Interviewer: Let's open on the surface of the target that the binder covers. What does it look like?

Designer: The target is a YunG family protein from an unclassified Bradyrhizobium, and the binder is an antibody heavy- and light-chain pair. In the starting model, the heavy chain lies over target Pro53, Pro55, Val83 and Leu85, a largely greasy patch. The light chain covers target Pro5, Glu9, Phe71 and Pro79, and reaches Arg68. Between them runs a target loop, roughly Phe76 to Leu85, whose exposed backbone can take hydrogen bonds. All of this, structures and binding effects alike, is computed and would need experiments to confirm it.

Interviewer: Here are the sequences, with each chain numbered sequentially from its first residue.
Target: MSFDPDDVERTLQKVWSPSTARQWTERNPAAGQCNVTSLLIHELFGGELLKTPLPAGDHFYNRIDGKRYDFTARQFEQPIAYVDLPASRTEAELGATSDQLAELRDAFRRGHPAS
Starting binder: VH: EVQLLQSGAELVRPGALVKLSCKASGFTYNDYLIHWVKQRPEQGLEWFGWILISYGRTIYDPKFQGKASITADTSSNTAYLQLSSLTSEDTAVYYCAGIPVFVGWLGYWGQGTSVTVSS VL: DVLMTQTPLSLPVSLGDQASISCRSSQSTESSITRTFLEWYLQKPGQSPKLLIYKDSDRASGVPDRFSGSGSGTDFTLKISRVEAEDLGVYYCFQNWDSIYTFGGGTKLEIK

Predicted starting complex, target first:
């Protein structure tokens, strides 16, 4: 599967739900989605998992082909200062259940044009 | 109230080493990004690095690698700037500026530390 | 390396004039997914810099509404609708590029 970040973002916005993270709302569909989203993107496209610590907990995102991608950045009302600490799958999995990740994976495959 | 308090002025000779401090107080968060900014006499502002205090992670402008060493002591919420092999080009005011990581802009500035390199 | 070019370098004004300061970056900041924001700072003589504008256009706390920021991509503008004596000093744009930060060269706002 080739990596097209604009197609990925459009697909994610359609498929995020309360089943992929309980914080989901219509006004903020990316809310709470950073763990499951970063894990899925890493699973599909490889690269690195990254994190930036925030008061509410670590914020997870991806580096692919040397470039940072934070597909859940829209959840924030104000910018964050990314520090790009290395992150592990184990760390990211602490904030995501296997059911949430499986739901996002399945919905992404149904919604993504190249599947 | 958030404050960044910098150490006092330094008068030093060429080739010497100096270590400046920036103590943060009044922050409600454990994770701070402290930036260091140089301003030569009658010149503009020049960013050269930051540190994430809680993790000790640093990023430098490549032009300052080898010249500047940024460190921190998390127990005292203090960032340090060490300048080595001083020359007249290092004569400047050095500012620290910072804010908790999640807001992303330089809302708080220290008063600056003047370093004068004179033979 | 990213360059931030400010124009003009010096901007003489009369009090009450409108002022306009430009900042151009050598690389575009825009992406639907990668977000980089421009900031504006004012340094009055003998003082530390002070934040005026963040997120390209949002005024910091206590900044009067005669200050406005605009622009996107490579081109950004700070406008002052009616210059007051307290506005004199040097204005800097400031931006982040993959965790490396760069100031513009500065624009000195001064009385004619």
């Amino acid at each position: 599967m080739s990596f097209d970040p604009d197609d990925v973002e459009r697909t994610l916005q359609k498929v995020w739900s309360p089943s992929t993270a309980r914080q989901w709302t219509e006004r903020n569909p990316a809310a709470g989605q950073c763990n499951v989203t970063s894990l899925l993107i890493h699973e599909l496209f490889g690269g690195e998992l990254l994190k930036t610590p925030l008061p509410a907990g670590d914020h997870f995102y991806n580096r692919i082909d040397g470039k940072r991608y934070d597909f859940t950045a829209r959840q924030f009302e104000q910018p964050i200062a990314y520090v790009d600490l290395p992150a592990s799958r184990t760390e990211a999995e602490l904030g995501a259940t296997s059911d949430q990740l499986a739901e996002l994976r399945d919905a992404f495959r149904r919604g993504h044009p190249a599947s | 109230e958030v404050q960044l308090l910098q150490s006092g002025a330094e008068l030093v000779r060429p080739g010497a080493l100096v270590k400046l401090s920036c103590k943060a107080s009044g922050f409600t968060y454990n994770d701070y990004l402290i930036h260091w900014v140089k301003q030569r006499p009658e010149q503009g502002l020049e960013w050269f690095g930051w540190i994430l205090i809680s993790y000790g992670r640093t990023i430098y402008d490549p032009k300052f690698q080898g010249k500047a060493s940024i460190t921190a002591d998390t127990s005292s919420n203090t960032a340090y700037l060490q300048l080595s092999s001083l020359t007249s080009e290092d004569t400047a005011v050095y500012y620290c500026a910072g804010i908790p990581v999640f807001v992303g802009w330089l809302g708080y500035w220290g008063q600056g530390t003047s370093v004068t390199v004179s033979s | 390396d990213v360059l931030m070019t400010q124009t003009p370098l010096s901007l003489p004004v009369s009090l009450g004039d409108q002022a306009s300061i430009s900042c151009r970056s050598s690389q575009s900041t825009e992406s639907s997914i990668t977000r980089t924001f421009l900031e504006w700072y004012l340094q009055k003589p003998g003082q530390s810099p002070k934040l005026l504008i963040y997120k390209d256009s949002d005024r910091a706390s206590g900044v009067p509404d005669r200050f406005s920021g605009s622009g996107s991509g490579t081109d950004f503008t700070l406008k002052i609708s009616r210059v007051e004596a307290e506005d004199l000093g040097v204005y800097y744009c400031f931006q982040n590029w993959d965790s490396i930060y760069t100031f513009g060269g500065g624009t000195k706002l001064e009385i004619k």

Interviewer: The starting binder is the first parent. Trial 1 combines heavy-chain arginine 57 to phenylalanine and glycine 104 to arginine with light-chain isoleucine 33 to alanine and serine 99 to aspartate. If I introduce all four, does predicted binding go down?

Designer: Yes, it drops by a large margin, so the parent stays. The model finds no reliable placement for the variant, so only the old contacts can guide us. In CDR-H2, heavy-chain Arg57 hydrogen-bonds to the backbone of target Val83. In CDR-L1, light-chain Ile33 packs against target Pro5, Glu9, Tyr69 and Phe71. In CDR-L3, light-chain Ser99 hydrogen-bonds to target Arg68 and the backbone of Tyr82. Heavy-chain Gly104, in CDR-H3, only grazes the target. Shrinking Ile33 probably gives up greasy contact, but the four mutations can't be separated.

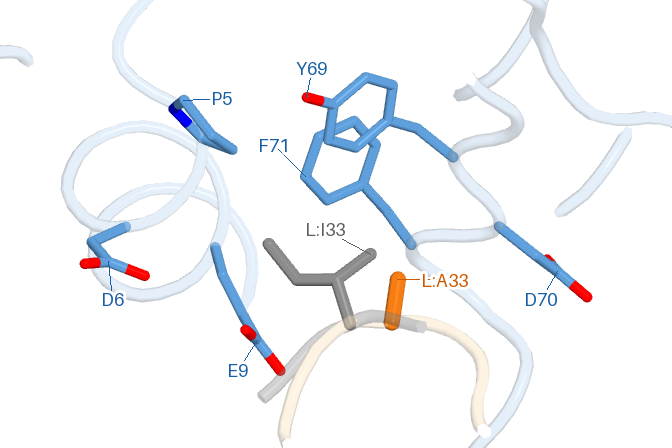
Light-chain isoleucine 33 to alanine, old side chain gray and new one orange, near target Pro5, Asp6, Glu9, Tyr69, Asp70 and Phe71 in blue. In every panel, a dashed line is a polar contact in that particular model; the text goes by what most predictions agree on, which may be fewer bonds.

Interviewer: Trial 2 is a single mutation in CDR-H3, heavy-chain phenylalanine 102 to valine. Does it reduce how well the binder is predicted to hold onto the target?

Designer: No, the predicted hold is about the same, and the parent stays. Phe102 packs on target Pro55, while Val102 packs on both Leu54 and Pro55. Valine is smaller but still greasy, which is probably enough for this patch.

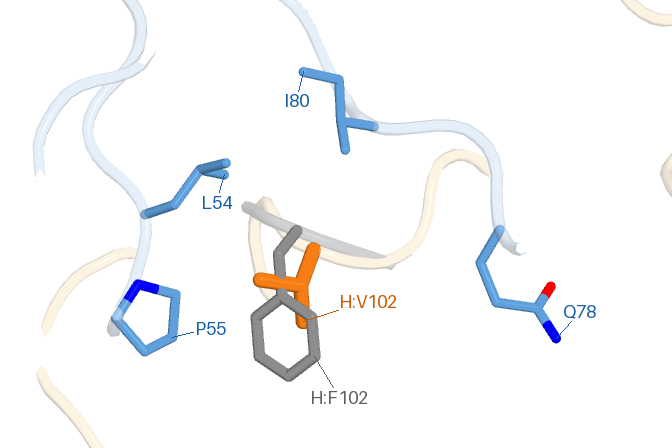
Heavy-chain phenylalanine 102 to valine, with target Leu54, Pro55, Gln78 and Ile80.

Interviewer: Trial 3 joins heavy-chain arginine 57 to lysine with three CDR-L1 mutations in the light chain: isoleucine 33 to threonine, arginine 35 to tyrosine and phenylalanine 37 to tyrosine. Where does that variant stand relative to the parent in predicted binding?

Designer: Ahead of it, so it becomes the new parent. Light-chain Arg35 had no steady contact. Tyr35 packs along target Arg74, Phe76, Glu77, Gln78 and Pro79, and its side chain hydrogen-bonds to the backbone of Phe76. Light-chain Tyr37 keeps Phe37's packing on target Pro79, adds Ile80 and Tyr82, and bonds to the backbone of Ile80. Thr33 gives up some packing but bonds to the backbone of Asp70. Heavy-chain Lys57 keeps Arg57's bond to the backbone of Val83 and adds one to Asp84. Some contacts disappear, including light-chain Ser99's bond to Arg68. My inference is that side chains able to both pack and hydrogen-bond suit this loop, though the gain belongs to the group.

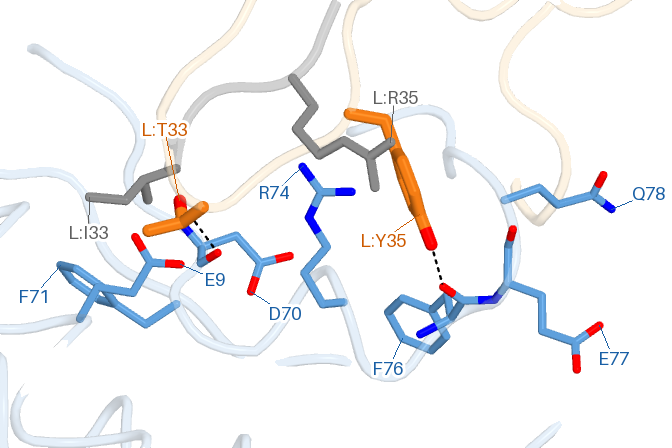
Light-chain isoleucine 33 to threonine and arginine 35 to tyrosine, with target Glu9, Asp70, Phe71, Arg74, Phe76, Glu77 and Gln78.

Interviewer: Trial 4 takes heavy-chain leucine 33 to tryptophan, tryptophan 50 to phenylalanine and phenylalanine 102 to lysine, plus light-chain tyrosine 37 to leucine. If I introduce these, does predicted binding go down?

Designer: Yes, and steeply; the parent stays. Again the variant has no dependable modelled pose. In the parent, heavy-chain Leu33 and Trp50 both pack on target Val83, and Phe102 on Pro55. Light-chain Tyr37 packs on Pro79, Ile80 and Tyr82 and bonds to the backbone of Ile80. Leucine cannot make that side-chain hydrogen bond, and lysine puts a charge beside a proline. Either might hurt, but the trial doesn't say which mutation does.

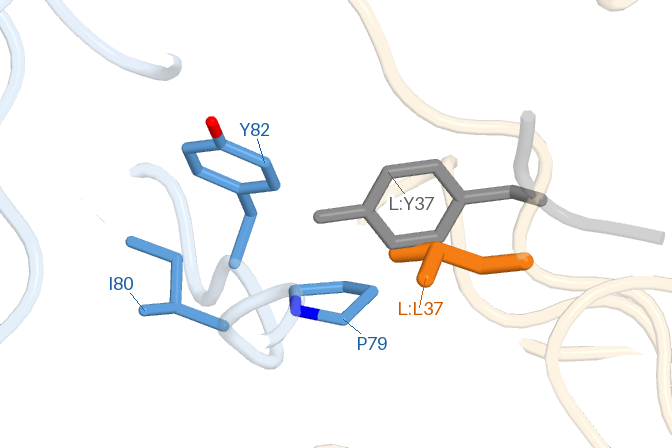
Light-chain tyrosine 37 to leucine, with target Pro79, Ile80 and Tyr82.

Interviewer: Trial 5 changes one CDR-H1 residue, heavy-chain leucine 33 to phenylalanine. Does this reduce the predicted hold on the target?

Designer: Yes, the predicted hold is greatly reduced, and the parent stays. Leu33 packs on target Val83. With Phe33 the model can't settle on a pose, so there are no new contacts to compare. The likeliest reason is size: an aromatic ring may be too bulky here. This time a single mutation accounts for the whole loss.

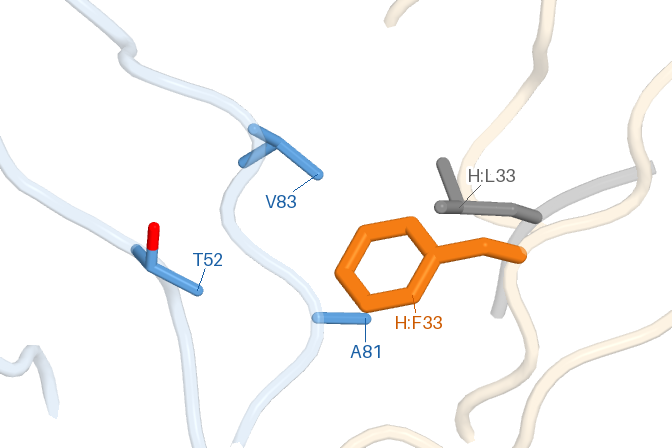
Heavy-chain leucine 33 to phenylalanine, with target Thr52, Ala81 and Val83.

Interviewer: Trial 6 groups heavy-chain aspartate 31 to glycine, valine 101 to tryptophan and phenylalanine 102 to valine with light-chain tyrosine 35 to leucine. Where does it stand relative to the parent in predicted binding?

Designer: Far behind, so the parent stays. Heavy-chain Gly31 loses Asp31's packing on target Pro53. Trp101 touches Leu54 but loses Val101's backbone-to-backbone hydrogen bond with Ala81. Val102 still packs on Pro55, as Phe102 does. Light-chain Leu35 keeps only faint contacts where Tyr35 packs broadly, and it loses the bond to the backbone of Phe76, as a side chain with no polar group must. The blame stays shared, although valine 102 made little difference when tried alone in the starting design.

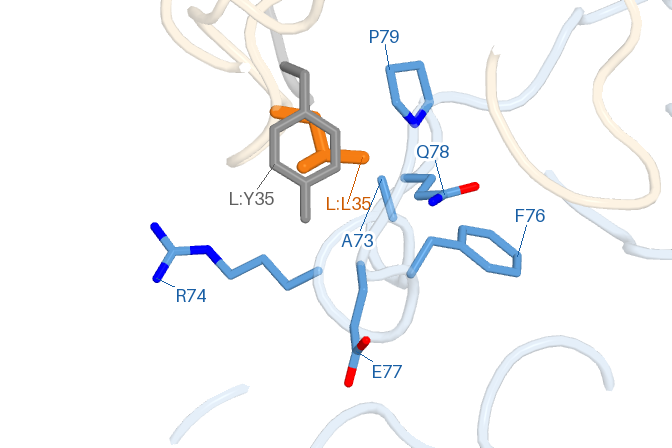
Light-chain tyrosine 35 to leucine, with target Ala73, Arg74, Phe76, Glu77, Gln78 and Pro79.

Interviewer: Trial 7 returns to CDR-H1 with heavy-chain aspartate 31 to asparagine alone. If I introduce it, does predicted binding go down?

Designer: No, it goes up, and this variant is the new parent. Asn31 packs on target Pro53 just as Asp31 does. The differences are nearby: heavy-chain Tyr29 now hydrogen-bonds to the backbones of Pro53 and Leu54, and Leu52 also packs on Leu85. Asparagine is close to aspartate in size but uncharged, so removing the negative charge is the probable benefit.

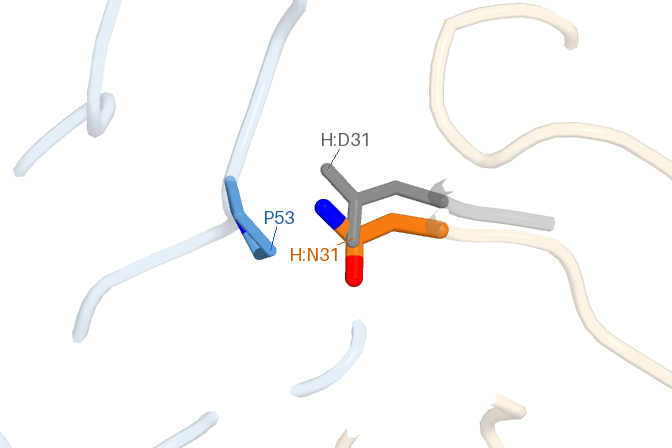
Heavy-chain aspartate 31 to asparagine, with target Pro53.

Interviewer: Trial 8 is heavy-chain phenylalanine 102 to proline, in CDR-H3. Does it reduce the predicted hold?

Designer: Yes, by a large margin, and the parent stays. Pro102 actually packs on target Leu54 and Pro55 and forms a backbone bond with Ala81. But neighboring Val101 loses its own backbone bond with Ala81 and its packing on Thr52. Proline's rigidity may disturb the loop, though the contacts alone don't explain so large a loss.

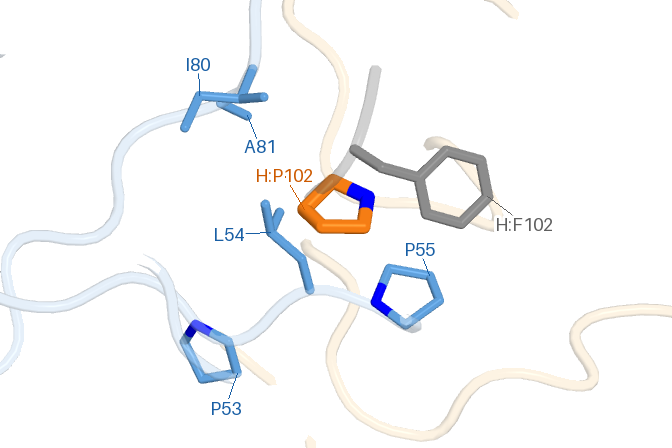
Heavy-chain phenylalanine 102 to proline, with target Pro53, Leu54, Pro55, Ile80 and Ala81.

Interviewer: Trial 9 is heavy-chain isoleucine 99 to asparagine, near the start of CDR-H3. Where does it stand relative to the parent in predicted binding?

Designer: Ahead, so it becomes the new parent. Ile99 makes no steady contact, and Asn99 only brushes target Ala81. The contacts don't explain the gain. A polar side chain may simply suit this spot better than a greasy one that grips nothing on the target.

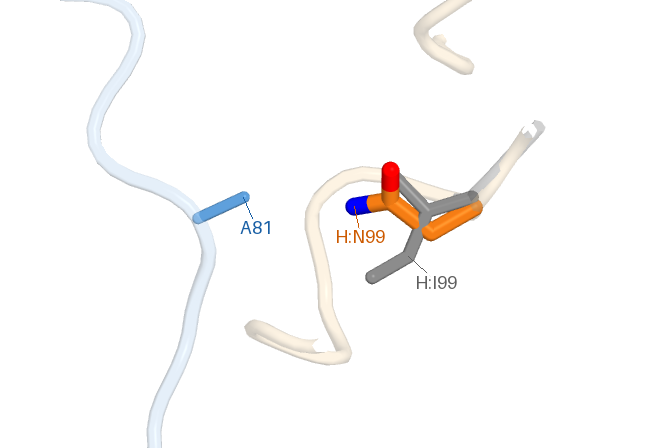
Heavy-chain isoleucine 99 to asparagine, with target Ala81.

Interviewer: Trial 10 tests heavy-chain valine 101 to tryptophan by itself. Does predicted binding go down?

Designer: Yes, it drops heavily, and the parent stays. Val101 packs on target Thr52 and shares a backbone hydrogen bond with Ala81; Trp101 keeps neither. Heavy-chain Tyr29 also loses its packing on Pro53 and Leu54 and its bond to the Leu54 backbone. Heavy-chain Trp105 gains contact with Pro79, which doesn't make up for it. Tryptophan is probably too large here.

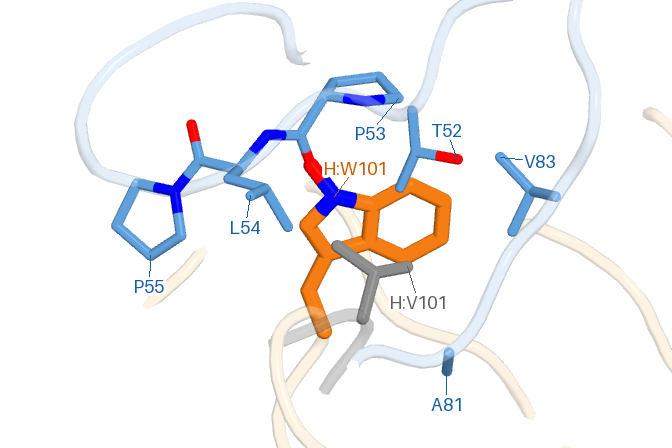
Heavy-chain valine 101 to tryptophan, with target Thr52, Pro53, Leu54, Pro55, Ala81 and Val83.

Interviewer: Trial 11 is heavy-chain leucine 33 to isoleucine. Does that reduce the predicted hold?

Designer: No, it is much the same, and the parent stays. Both side chains pack on target Val83. They are equally greasy and similar in size, which probably explains the tie.

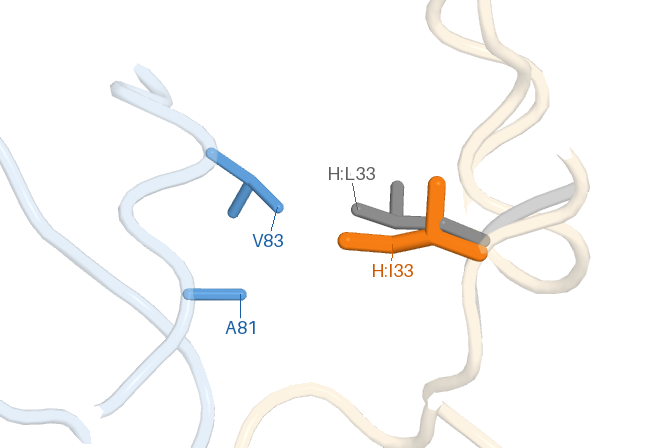
Heavy-chain leucine 33 to isoleucine, with target Ala81 and Val83.

Interviewer: Trial 12 combines heavy-chain tyrosine 29 to arginine, leucine 33 to phenylalanine and glycine 104 to arginine with light-chain tyrosine 101 to glutamine. Where does it stand in predicted binding?

Designer: Far behind the parent, which stays. The model offers no trustworthy pose. The parent has Tyr29 packing on target Pro53, Leu54 and Pro55 and bonding to the backbones of the first two, while Gly104 shares a backbone bond with Pro79. Light-chain Tyr101 only grazes Tyr82. Phenylalanine 33 was very costly alone in an earlier parent, so it may account for much of this; the other three can't be judged.

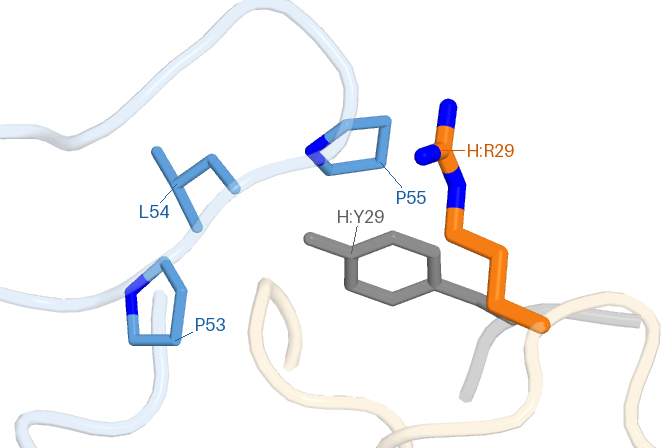
Heavy-chain tyrosine 29 to arginine, laid onto the earlier design's pose, with target Pro53, Leu54 and Pro55.

Interviewer: Trial 13 has heavy-chain tyrosine 29 to lysine, leucine 52 to isoleucine and tyrosine 55 to histidine, plus light-chain tyrosine 54 to arginine, a framework residue. Does predicted binding go down?

Designer: Yes, by a large margin, and the parent stays. Lys29 loses all of Tyr29's steady contacts. Ile52 and His55 both lose their packing on target Leu85, though each still touches Pro53. Heavy-chain Lys57 loses its bonds to the backbones of Val83 and Asp84. Light-chain Tyr54 barely met Gln78 to begin with. Lysine lacks tyrosine's aromatic ring, a plausible part of the loss, but the mutations came together.

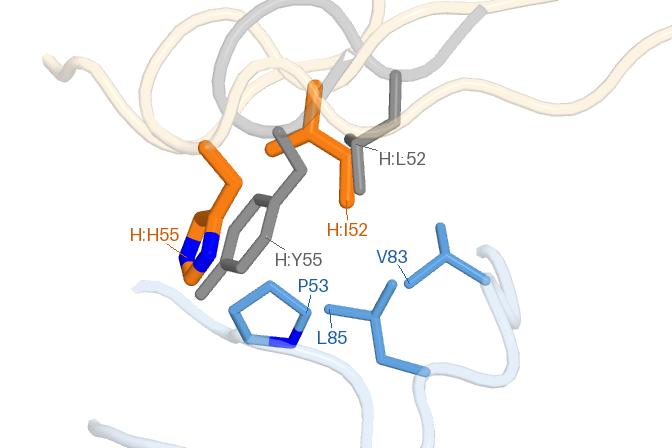
Heavy-chain leucine 52 to isoleucine and tyrosine 55 to histidine, with target Pro53, Val83 and Leu85.

Interviewer: Trial 14 is heavy-chain glycine 104 to glutamine, in CDR-H3. Does it reduce the predicted hold?

Designer: No, it is about level, and the parent stays. Gln104 keeps Gly104's backbone bond with target Pro79 and packs on Pro79, Ile80 and Ala81. Elsewhere, heavy-chain Tyr29 loses packing on Pro53, and light-chain Tyr35 on Arg74. Those gains and losses may roughly cancel.

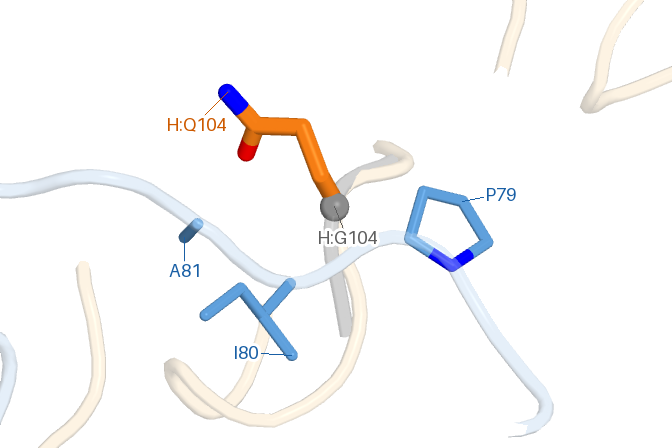
Heavy-chain glycine 104 to glutamine, with target Pro79, Ile80 and Ala81.

Interviewer: So which design is the overall best?

Designer: The parent from trial 9, predicted to bind far better than the start. It carries heavy-chain Asn31, Lys57 and Asn99, and light-chain Thr33, Tyr35 and Tyr37.
Final binder: VH: EVQLLQSGAELVRPGALVKLSCKASGFTYNNYLIHWVKQRPEQGLEWFGWILISYGKTIYDPKFQGKASITADTSSNTAYLQLSSLTSEDTAVYYCAGNPVFVGWLGYWGQGTSVTVSS VL: DVLMTQTPLSLPVSLGDQASISCRSSQSTESSTTYTYLEWYLQKPGQSPKLLIYKDSDRASGVPDRFSGSGSGTDFTLKISRVEAEDLGVYYCFQNWDSIYTFGGGTKLEIK

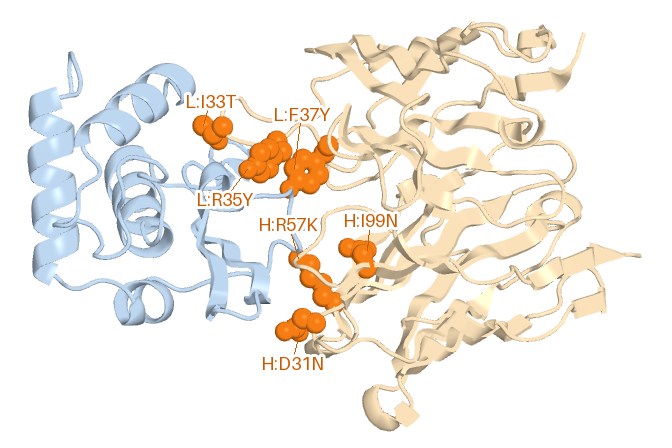
The whole final complex, target pale blue and binder pale orange, with the side chains that differ from the start as orange spheres.

Interviewer: What, then, does this target want from a binder?

Designer: The predictions favor a compact, greasy heavy-chain center. Position 33 takes leucine or isoleucine against target Val83, but not phenylalanine. Position 101 wants valine, with its backbone bond to Ala81, and not tryptophan. Position 102 accepts phenylalanine, or valine as judged in the starting design, but not proline. At position 31, asparagine is preferred to aspartate; at 99, asparagine to isoleucine, for reasons the contacts leave open. Position 104 tolerates glycine or glutamine, while arginine appeared only in losing groups.

Around the edge, the predictions favor side chains that pack and also hydrogen-bond to the target's backbone: light-chain Thr33, Tyr35 and Tyr37, and heavy-chain Lys57. Those four arrived together, so their separate worth is unknown, though leucine at light-chain 35 or 37 appeared only in losing groups. Keeping heavy-chain Tyr29, Leu52 and Tyr55 over target Pro53 and Leu85 also looks prudent, but their replacements were never tested alone.